Tuning a minibinder against a SIMPL domain-containing protein

The target is a SIMPL domain-containing protein from Notoacmeibacter.

Target sequence: MPRMALPLVLAAGFAVATSGPAVSQESEKPHIAVTAEGSATVVPDMAVTQFTVLREAPDTVEAMEDANQAMADVIEAMKGFGIAERDLQTAGFNVRPIYDHRRREPVDGSEPEGPRITGYAVSNTLTVRIRDLAKTGEVLTKAVELGVSADGNIQLTTAEPQAIIDEARRDAVEQAMAKAKTLAEAAGVSLGPIMSLSEGSYSRPPVPMARMEMAMADQGSAVPIEAGENEYTVNVTLKIAIDQPTD

Starting binder sequence: LSDSLPFNNIPIRIAKEKDGSLDVLIEGFGHYKGPPEEIDEFIDRVEEKIEPFPMTAKILKPILDDLRKLN

Modelled complex:
Amino acid sequence: MPRMALPLVLAAGFAVATSGPAVSQESEKPHIAVTAEGSATVVPDMAVTQFTVLREAPDTVEAMEDANQAMADVIEAMKGFGIAERDLQTAGFNVRPIYDHRRREPVDGSEPEGPRITGYAVSNTLTVRIRDLAKTGEVLTKAVELGVSADGNIQLTTAEPQAIIDEARRDAVEQAMAKAKTLAEAAGVSLGPIMSLSEGSYSRPPVPMARMEMAMADQGSAVPIEAGENEYTVNVTLKIAIDQPTD
Amino acid sequence: LSDSLPFNNIPIRIAKEKDGSLDVLIEGFGHYKGPPEEIDEFIDRVEEKIEPFPMTAKILKPILDDLRKLN
């Protein structure tokens, strides 16, 4: 079947081209489009923290050996607490020179010397998942005894996030369908089949400022935080067809 | 988005210096620098300050108890 549709439509439609938006009236089917947010509450049962191993020596090889030994000692100690290998992850390995930036005048009137290297620093980071919050103190103090630092935040989380995520997803879809139903009823139309449903994933940050503001107004520097429950949120976008009544 | 769910962090640093002294920073609750043998008074003050914050206290109390044992 030859389809000469292109030349016939364009050539014959010279006088009707601009007044023919009727051709584009079929570009979208009647629908309701809504967005909705679902949520679920979660209580933390796991802590995540980082330990930094930092070793310095005049020689790069010596500094690396010292850092590797310190890391091995920490990992062995964490395994001694019953922490599984999957909950121990090294990252952030870095080697950098240590400079002496003091200005030195040349003894013989030659060119001034620039900064000189006095040694090397090797750092590495161990991320530890602590599935028993009651052991957090023992883990931290043991790492400190082994000559590493617990730098940064103790991040609270949950070991099984999927159930909470799925609860929030169900809630988001329920909210989207409820919105669509309300709109359809107000417009005097009925809902048809779902045309599209998509998820935008994000989690809302904790809202500590409202709770912390009252407690710490008189401290002046850092504000204490409450580690309480968090709300996990999911956004969905729903397009659902509508049917107009004919009677 | 990872599989982890974010919560409040507890801003804390605990380090042992080369001379054997401790450097303990718990933001919002205090900062201690000194020998491990003299830390108990600092821990007592932190324990009083955390009482209004029950979940924070649940996390910090075991840590503070173990810091006393470094004496």

The structures and binding changes described here are all computer predictions for each variant, not measurements.

Q: What does L22Q do, replacing a leucine in the binder's second strand with polar glutamine?

A: It is expected to hurt binding. The model cannot reliably place either version on the target, so there are no contacts to explain the result. The starting sequence remains the working design.

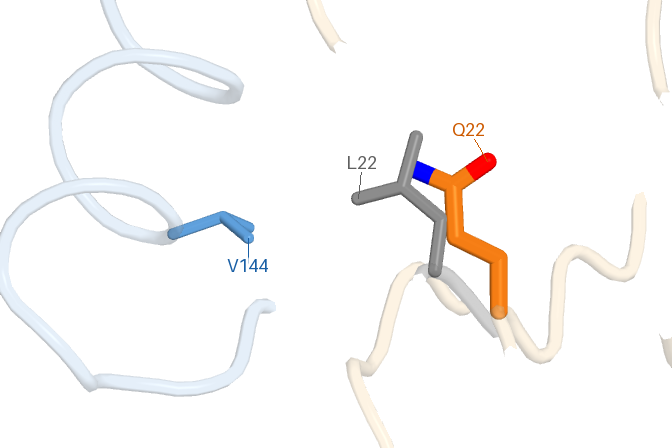
Close-up of L22Q, with the old side chain in gray, the new one in orange and target residue V144 in blue. In every panel, a dashed line is a polar contact in that particular model; some don't hold up in repeat predictions, and the text doesn't count them.

Q: What about K16E, which turns a positive charge in the binder's first strand into a negative one?

A: This is also expected to hurt, and K16 stays. The binder's placement is uncertain with either charge, so the loss cannot be traced to a particular partner on the target.

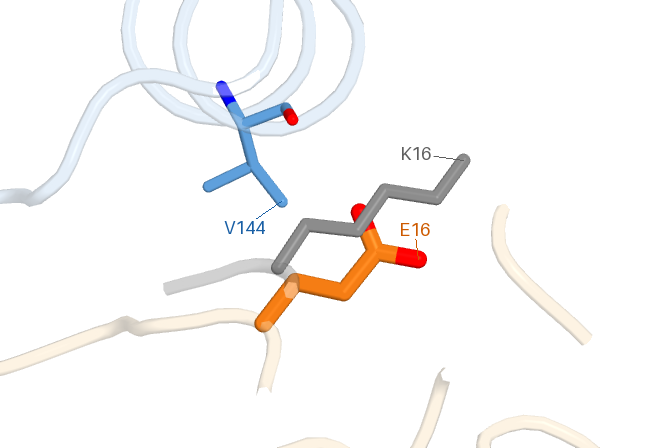
The K16E substitution, shown with target residue V144.

Q: How does R45G fare, removing an arginine side chain from the binder's first helix?

A: Predicted binding is about the same, and the substitution is not kept. Glycine generally makes a helix less stable, but with neither version docked convincingly, this trial says little about what the position needs.

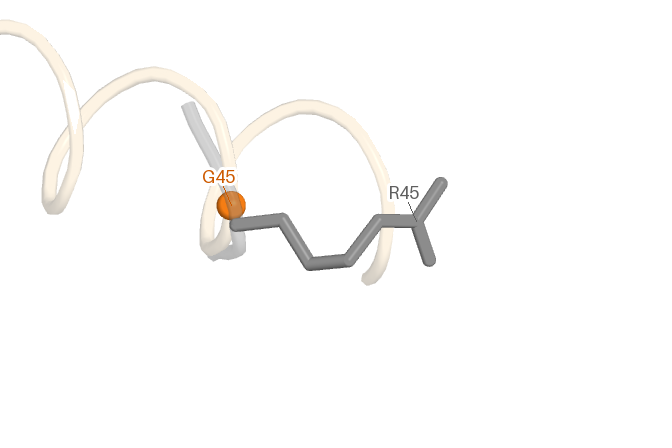
Close-up of R45G, with no target residue near enough to be drawn.

Q: What happens with P54I, which exchanges a proline in the binder's second helix for isoleucine?

A: It is expected to make little difference. Isoleucine frees the backbone from proline's ring and adds a branched hydrophobic side chain, yet the binder still has no settled place on the target. P54 stays.

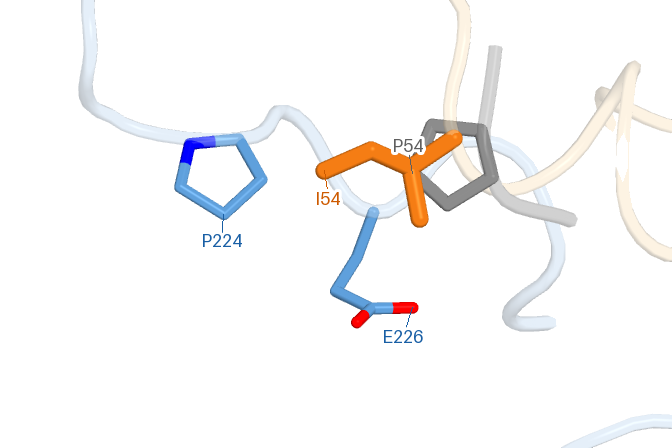
The P54I substitution, shown with target residues P224 and E226.

Q: Further along that helix, what does I59E do by putting a charge in place of a hydrophobic side chain?

A: The change is expected to hurt, so I59 is retained. Glutamate is generally much harder to bury than isoleucine, but neither modelled complex is trustworthy enough to show whether that is the cause.

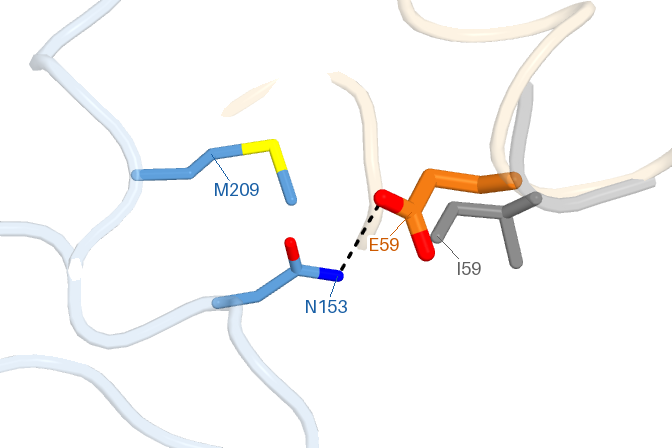
Close-up of I59E with target residues N153 and M209, the old binder overlaid on the new pose.

Q: And I63R, which puts a long, positive side chain one turn further along the same helix?

A: It too is expected to hurt and is dropped. Both isoleucines fare better than their charged replacements, which suggests that this face of the helix prefers to be hydrophobic, though there are no dependable contacts to confirm it.

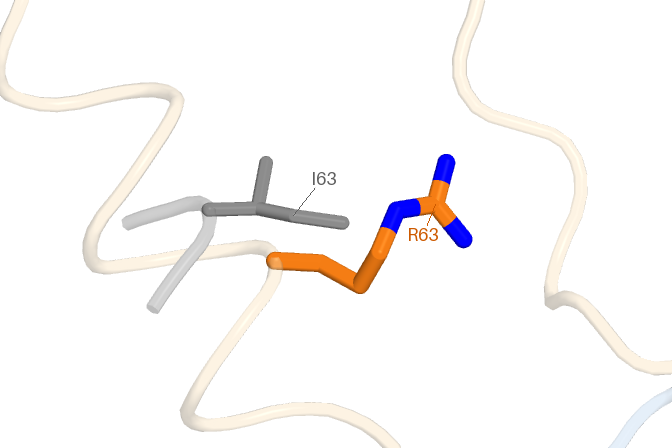
Close-up of I63R, the old binder overlaid on the new pose, with no target residue near enough to be drawn.

Q: What comes of R13M, trading arginine in the binder's first strand for flexible, uncharged methionine?

A: Binding is expected to stay much as it is. The docking remains uncertain with or without the charge, and the working design is still the starting sequence.

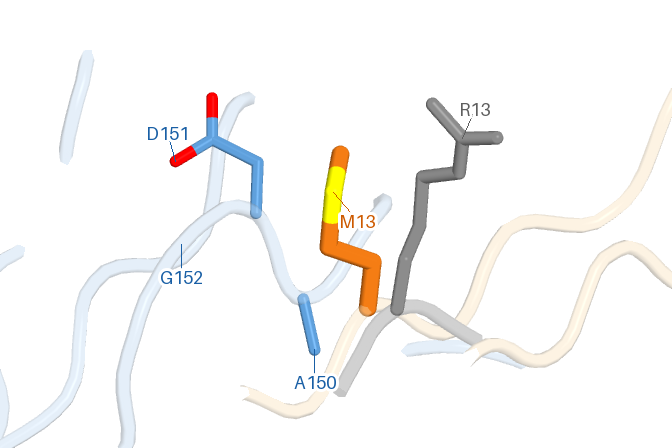
The R13M substitution, shown with target residues A150, D151 and G152.

Q: What does F7E do, swapping an aromatic ring for glutamate in the loop near the binder's N-terminus?

A: It is expected to help. With phenylalanine the binder has no reliable placement, whereas with glutamate it takes up a defined position, with E7 just grazing Q155 on a target strand.

So light a contact does not explain the gain by itself. One possibility is that a polar side chain suits the surroundings of the target's glutamine better than a large hydrophobic ring does. F7E joins the working design.

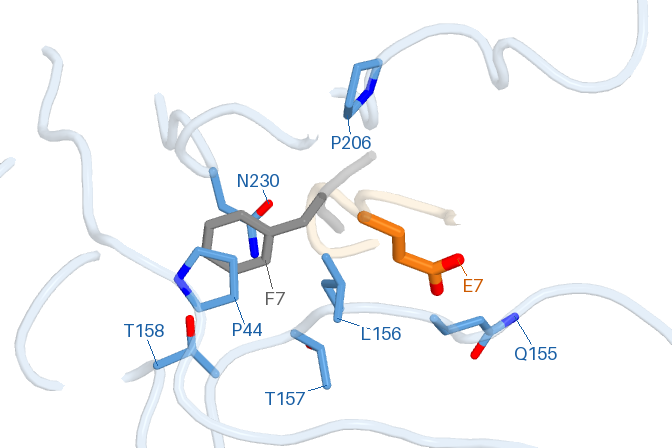
Close-up of F7E, with target residues including Q155, L156, T157 and T158.

Q: How does G28I fare, giving a glycine in a binder loop a bulky, branched side chain?

A: This substitution is expected to hurt. G28 lies lightly against A222 and P224 in a target loop, and with isoleucine the model is no longer sure where the binder sits. There may be too little room for a side chain, or the binder's loop may need a backbone shape that glycine adopts more easily. G28 stays.

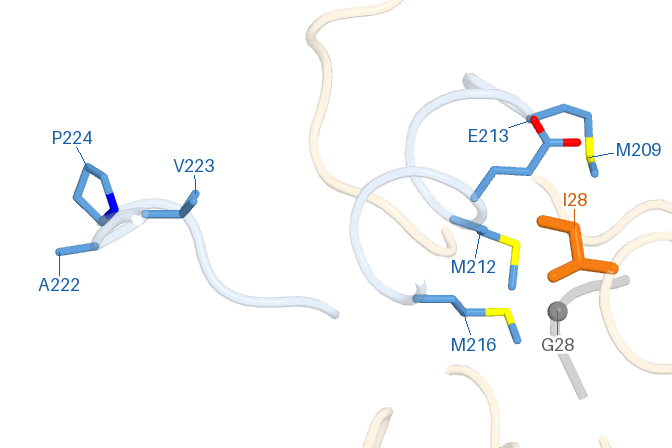
Close-up of G28I, with target residues including A222, V223 and P224.

Q: What about D66S, which replaces an aspartate in the binder's second helix with small, neutral serine?

A: It is expected to help a great deal. D66 rests against G137 and E138 on a target helix and hydrogen bonds to the backbone of E138. Serine keeps that bond and the contact with G137, and now sits against the target's T141.

The likely reason is that aspartate holds a negative charge beside the target's negative E138. Serine would relieve that repulsion while still hydrogen bonding, and its size suits a spot where two helices come close. The working design now carries F7E and D66S.

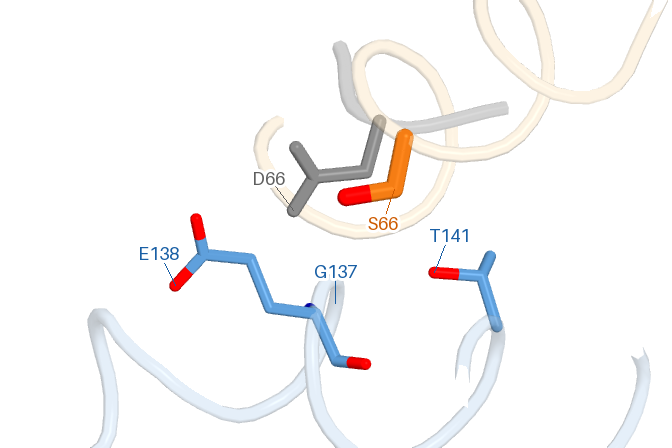
The D66S substitution, shown with target residues G137, E138 and T141.

Q: What happens with I12L, which moves the branch point of a hydrophobic side chain in the binder's first strand?

A: No real change in binding is expected. Both residues lie against the target's I154 and make a backbone-to-backbone hydrogen bond with its G152, the kind that pairs strands in a sheet. Nearby, binder I14 loses its contact with target L140. Either hydrophobic shape seems to serve at position 12, and the working design keeps isoleucine.

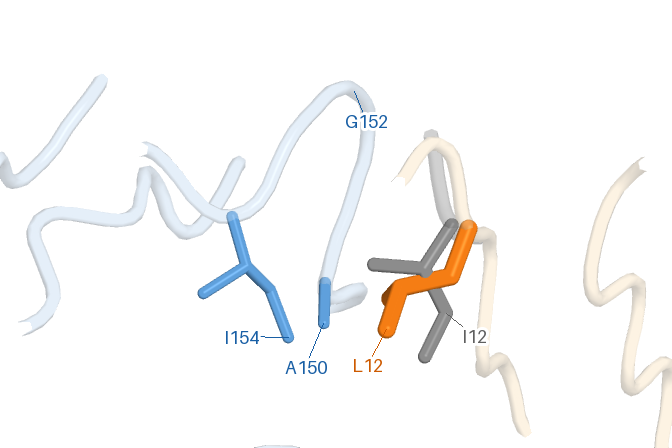
Close-up of I12L, with target residues A150, G152 and I154.

Q: Next door, what does R13I do, replacing arginine with a shorter, branched, uncharged side chain?

A: It is expected to hurt. R13 lies against the target's D151, while isoleucine only brushes A150, D151 and G152. New contacts elsewhere, from binder L1 to target Y202 and from binder N8 to target G228, do not make up the difference.

A long, positive side chain plausibly suits the acidic D151. R13M also removes the charge, with no clear predicted cost, but that trial involves a binder without a settled placement, and methionine retains more of arginine's reach. Charge and shape therefore cannot be separated here. R13 stays.

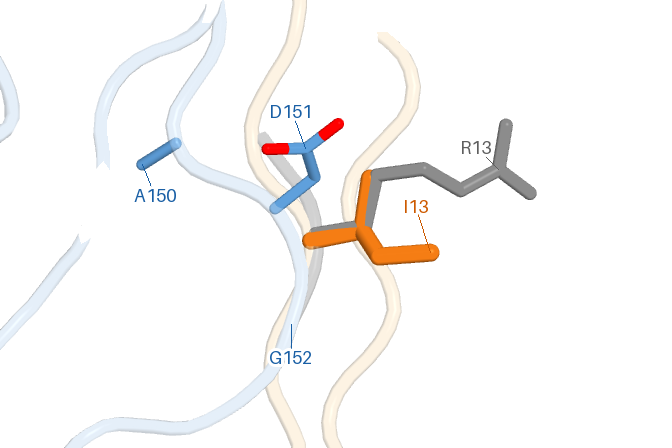
The R13I substitution, shown with target residues A150, D151 and G152.

Q: How does N8L fare, turning an asparagine at the start of the binder's first strand into leucine?

A: This one is expected to help. N8 pairs its backbone with the target's L156, rests against L156 and N230, and hydrogen bonds to N230 and the backbone of G228. Leucine keeps only the backbone pairing, and the binder shifts on the target.

In the new position, binder L5 settles against target T158 and I164, and binder E7 gains a hydrogen bond to target T157. In exchange, the binder's I14 and M55 lose their respective contacts with target L140 and G228, and its T56 loses a hydrogen bond to the backbone of target I225.

Since leucine gains no contact of its own, the benefit seems indirect: releasing asparagine's polar bonds may let the neighboring binder loop fit better. N8L is carried forward with F7E and D66S.

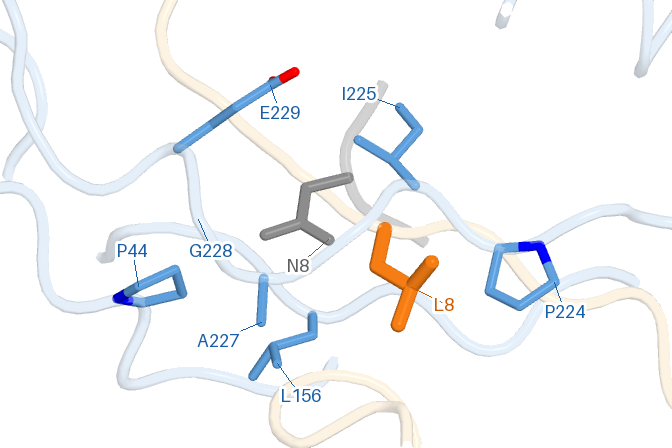
Close-up of N8L, with target residues including P44, L156, G228 and E229.

Q: What comes of S2N, an exchange of polar residues near the binder's N-terminus?

A: It is expected to leave binding essentially unchanged. Neither serine nor asparagine makes a lasting contact with the target, which fits a position outside the interface. S2 is retained.

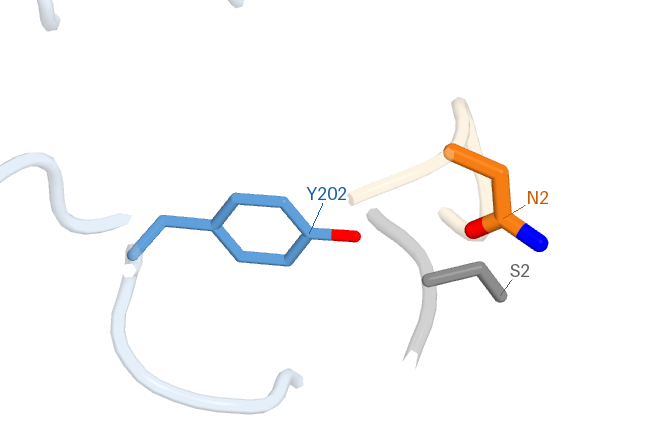
The S2N substitution, shown with target residue Y202.

Q: What does L70H do, putting histidine in place of a leucine near the end of the binder's second helix?

A: It is expected to hurt badly. L70 nestles against T141 and E145 on the target helix, and histidine makes only glancing contact with them. The effects spread, too. Binder E7 loses its hydrogen bond to target T157, and binder N9 and A15 come away from target Q155 and S149. Added packing of binder R13 against target D151, and of binder I14 against target L140, does not compensate.

Although threonine and glutamate are polar, their side chains offer carbon surfaces, and leucine probably covers these better than a flat, polar ring can. L70 stays.

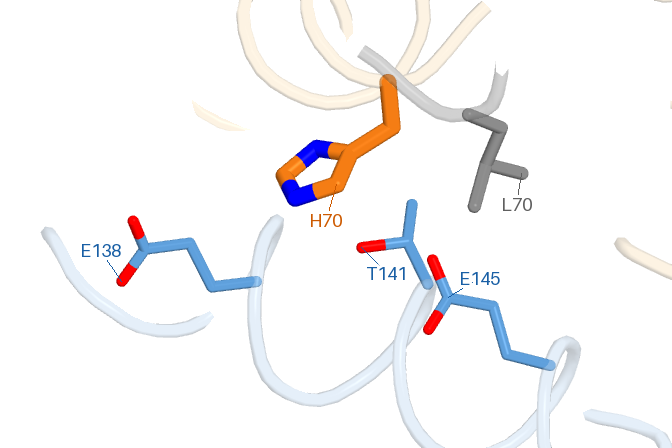
Close-up of L70H, with target residues E138, T141 and E145.

The best design overall combines F7E, D66S and N8L. It is predicted to bind far better than the starting design, and its interface is modelled with confidence.

Final binder sequence: LSDSLPELNIPIRIAKEKDGSLDVLIEGFGHYKGPPEEIDEFIDRVEEKIEPFPMTAKILKPILDSLRKLN

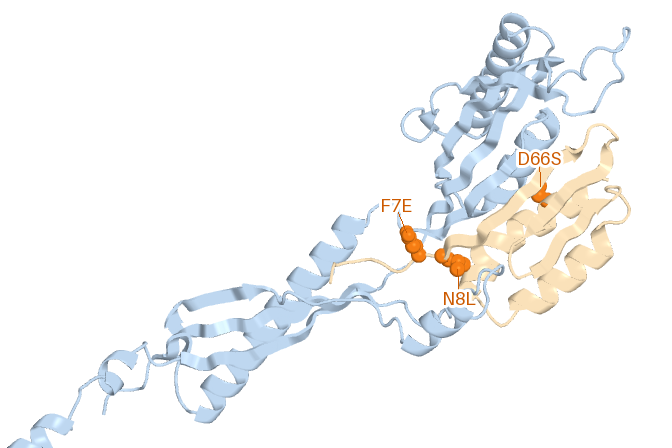
The whole final complex, with the target in pale blue, the binder in pale orange and the side chains changed by F7E, N8L and D66S as orange spheres.

For this target, the predictions favor a binder that pairs a strand with the target's strand and sets a helix alongside. The backbones of binder L8, I10, I12 and I14 hydrogen bond to target L156, I154, G152 and A150, respectively. Leucine is preferred to asparagine at binder position 8, and either isoleucine or leucine suits position 12. Polar side chains complete this edge: binder E7 hydrogen bonds to target Q155 and T157, and binder R13 forms a salt bridge with target D151.

On the binder's helix, the predictions favor hydrophobic residues at 59, 63 and 70. I59 meets target A47, I154 and L156, I63 meets T136 and L140, and L70 covers T141 and E145. At position 66, a small, neutral hydrogen bonding residue is strongly preferred to aspartate, and in the final complex this serine bonds to target T141 and the backbone of G137. Binder L5 against target P161, I164 and Y232, and binder F29 and F53 against target P224, add hydrophobic contacts, though no trial tests them.

The predictions argue against a negative charge at binder position 66, charged replacements for I59 and I63, histidine at 70, phenylalanine at 7, and isoleucine in place of either the long R13 or the tiny G28.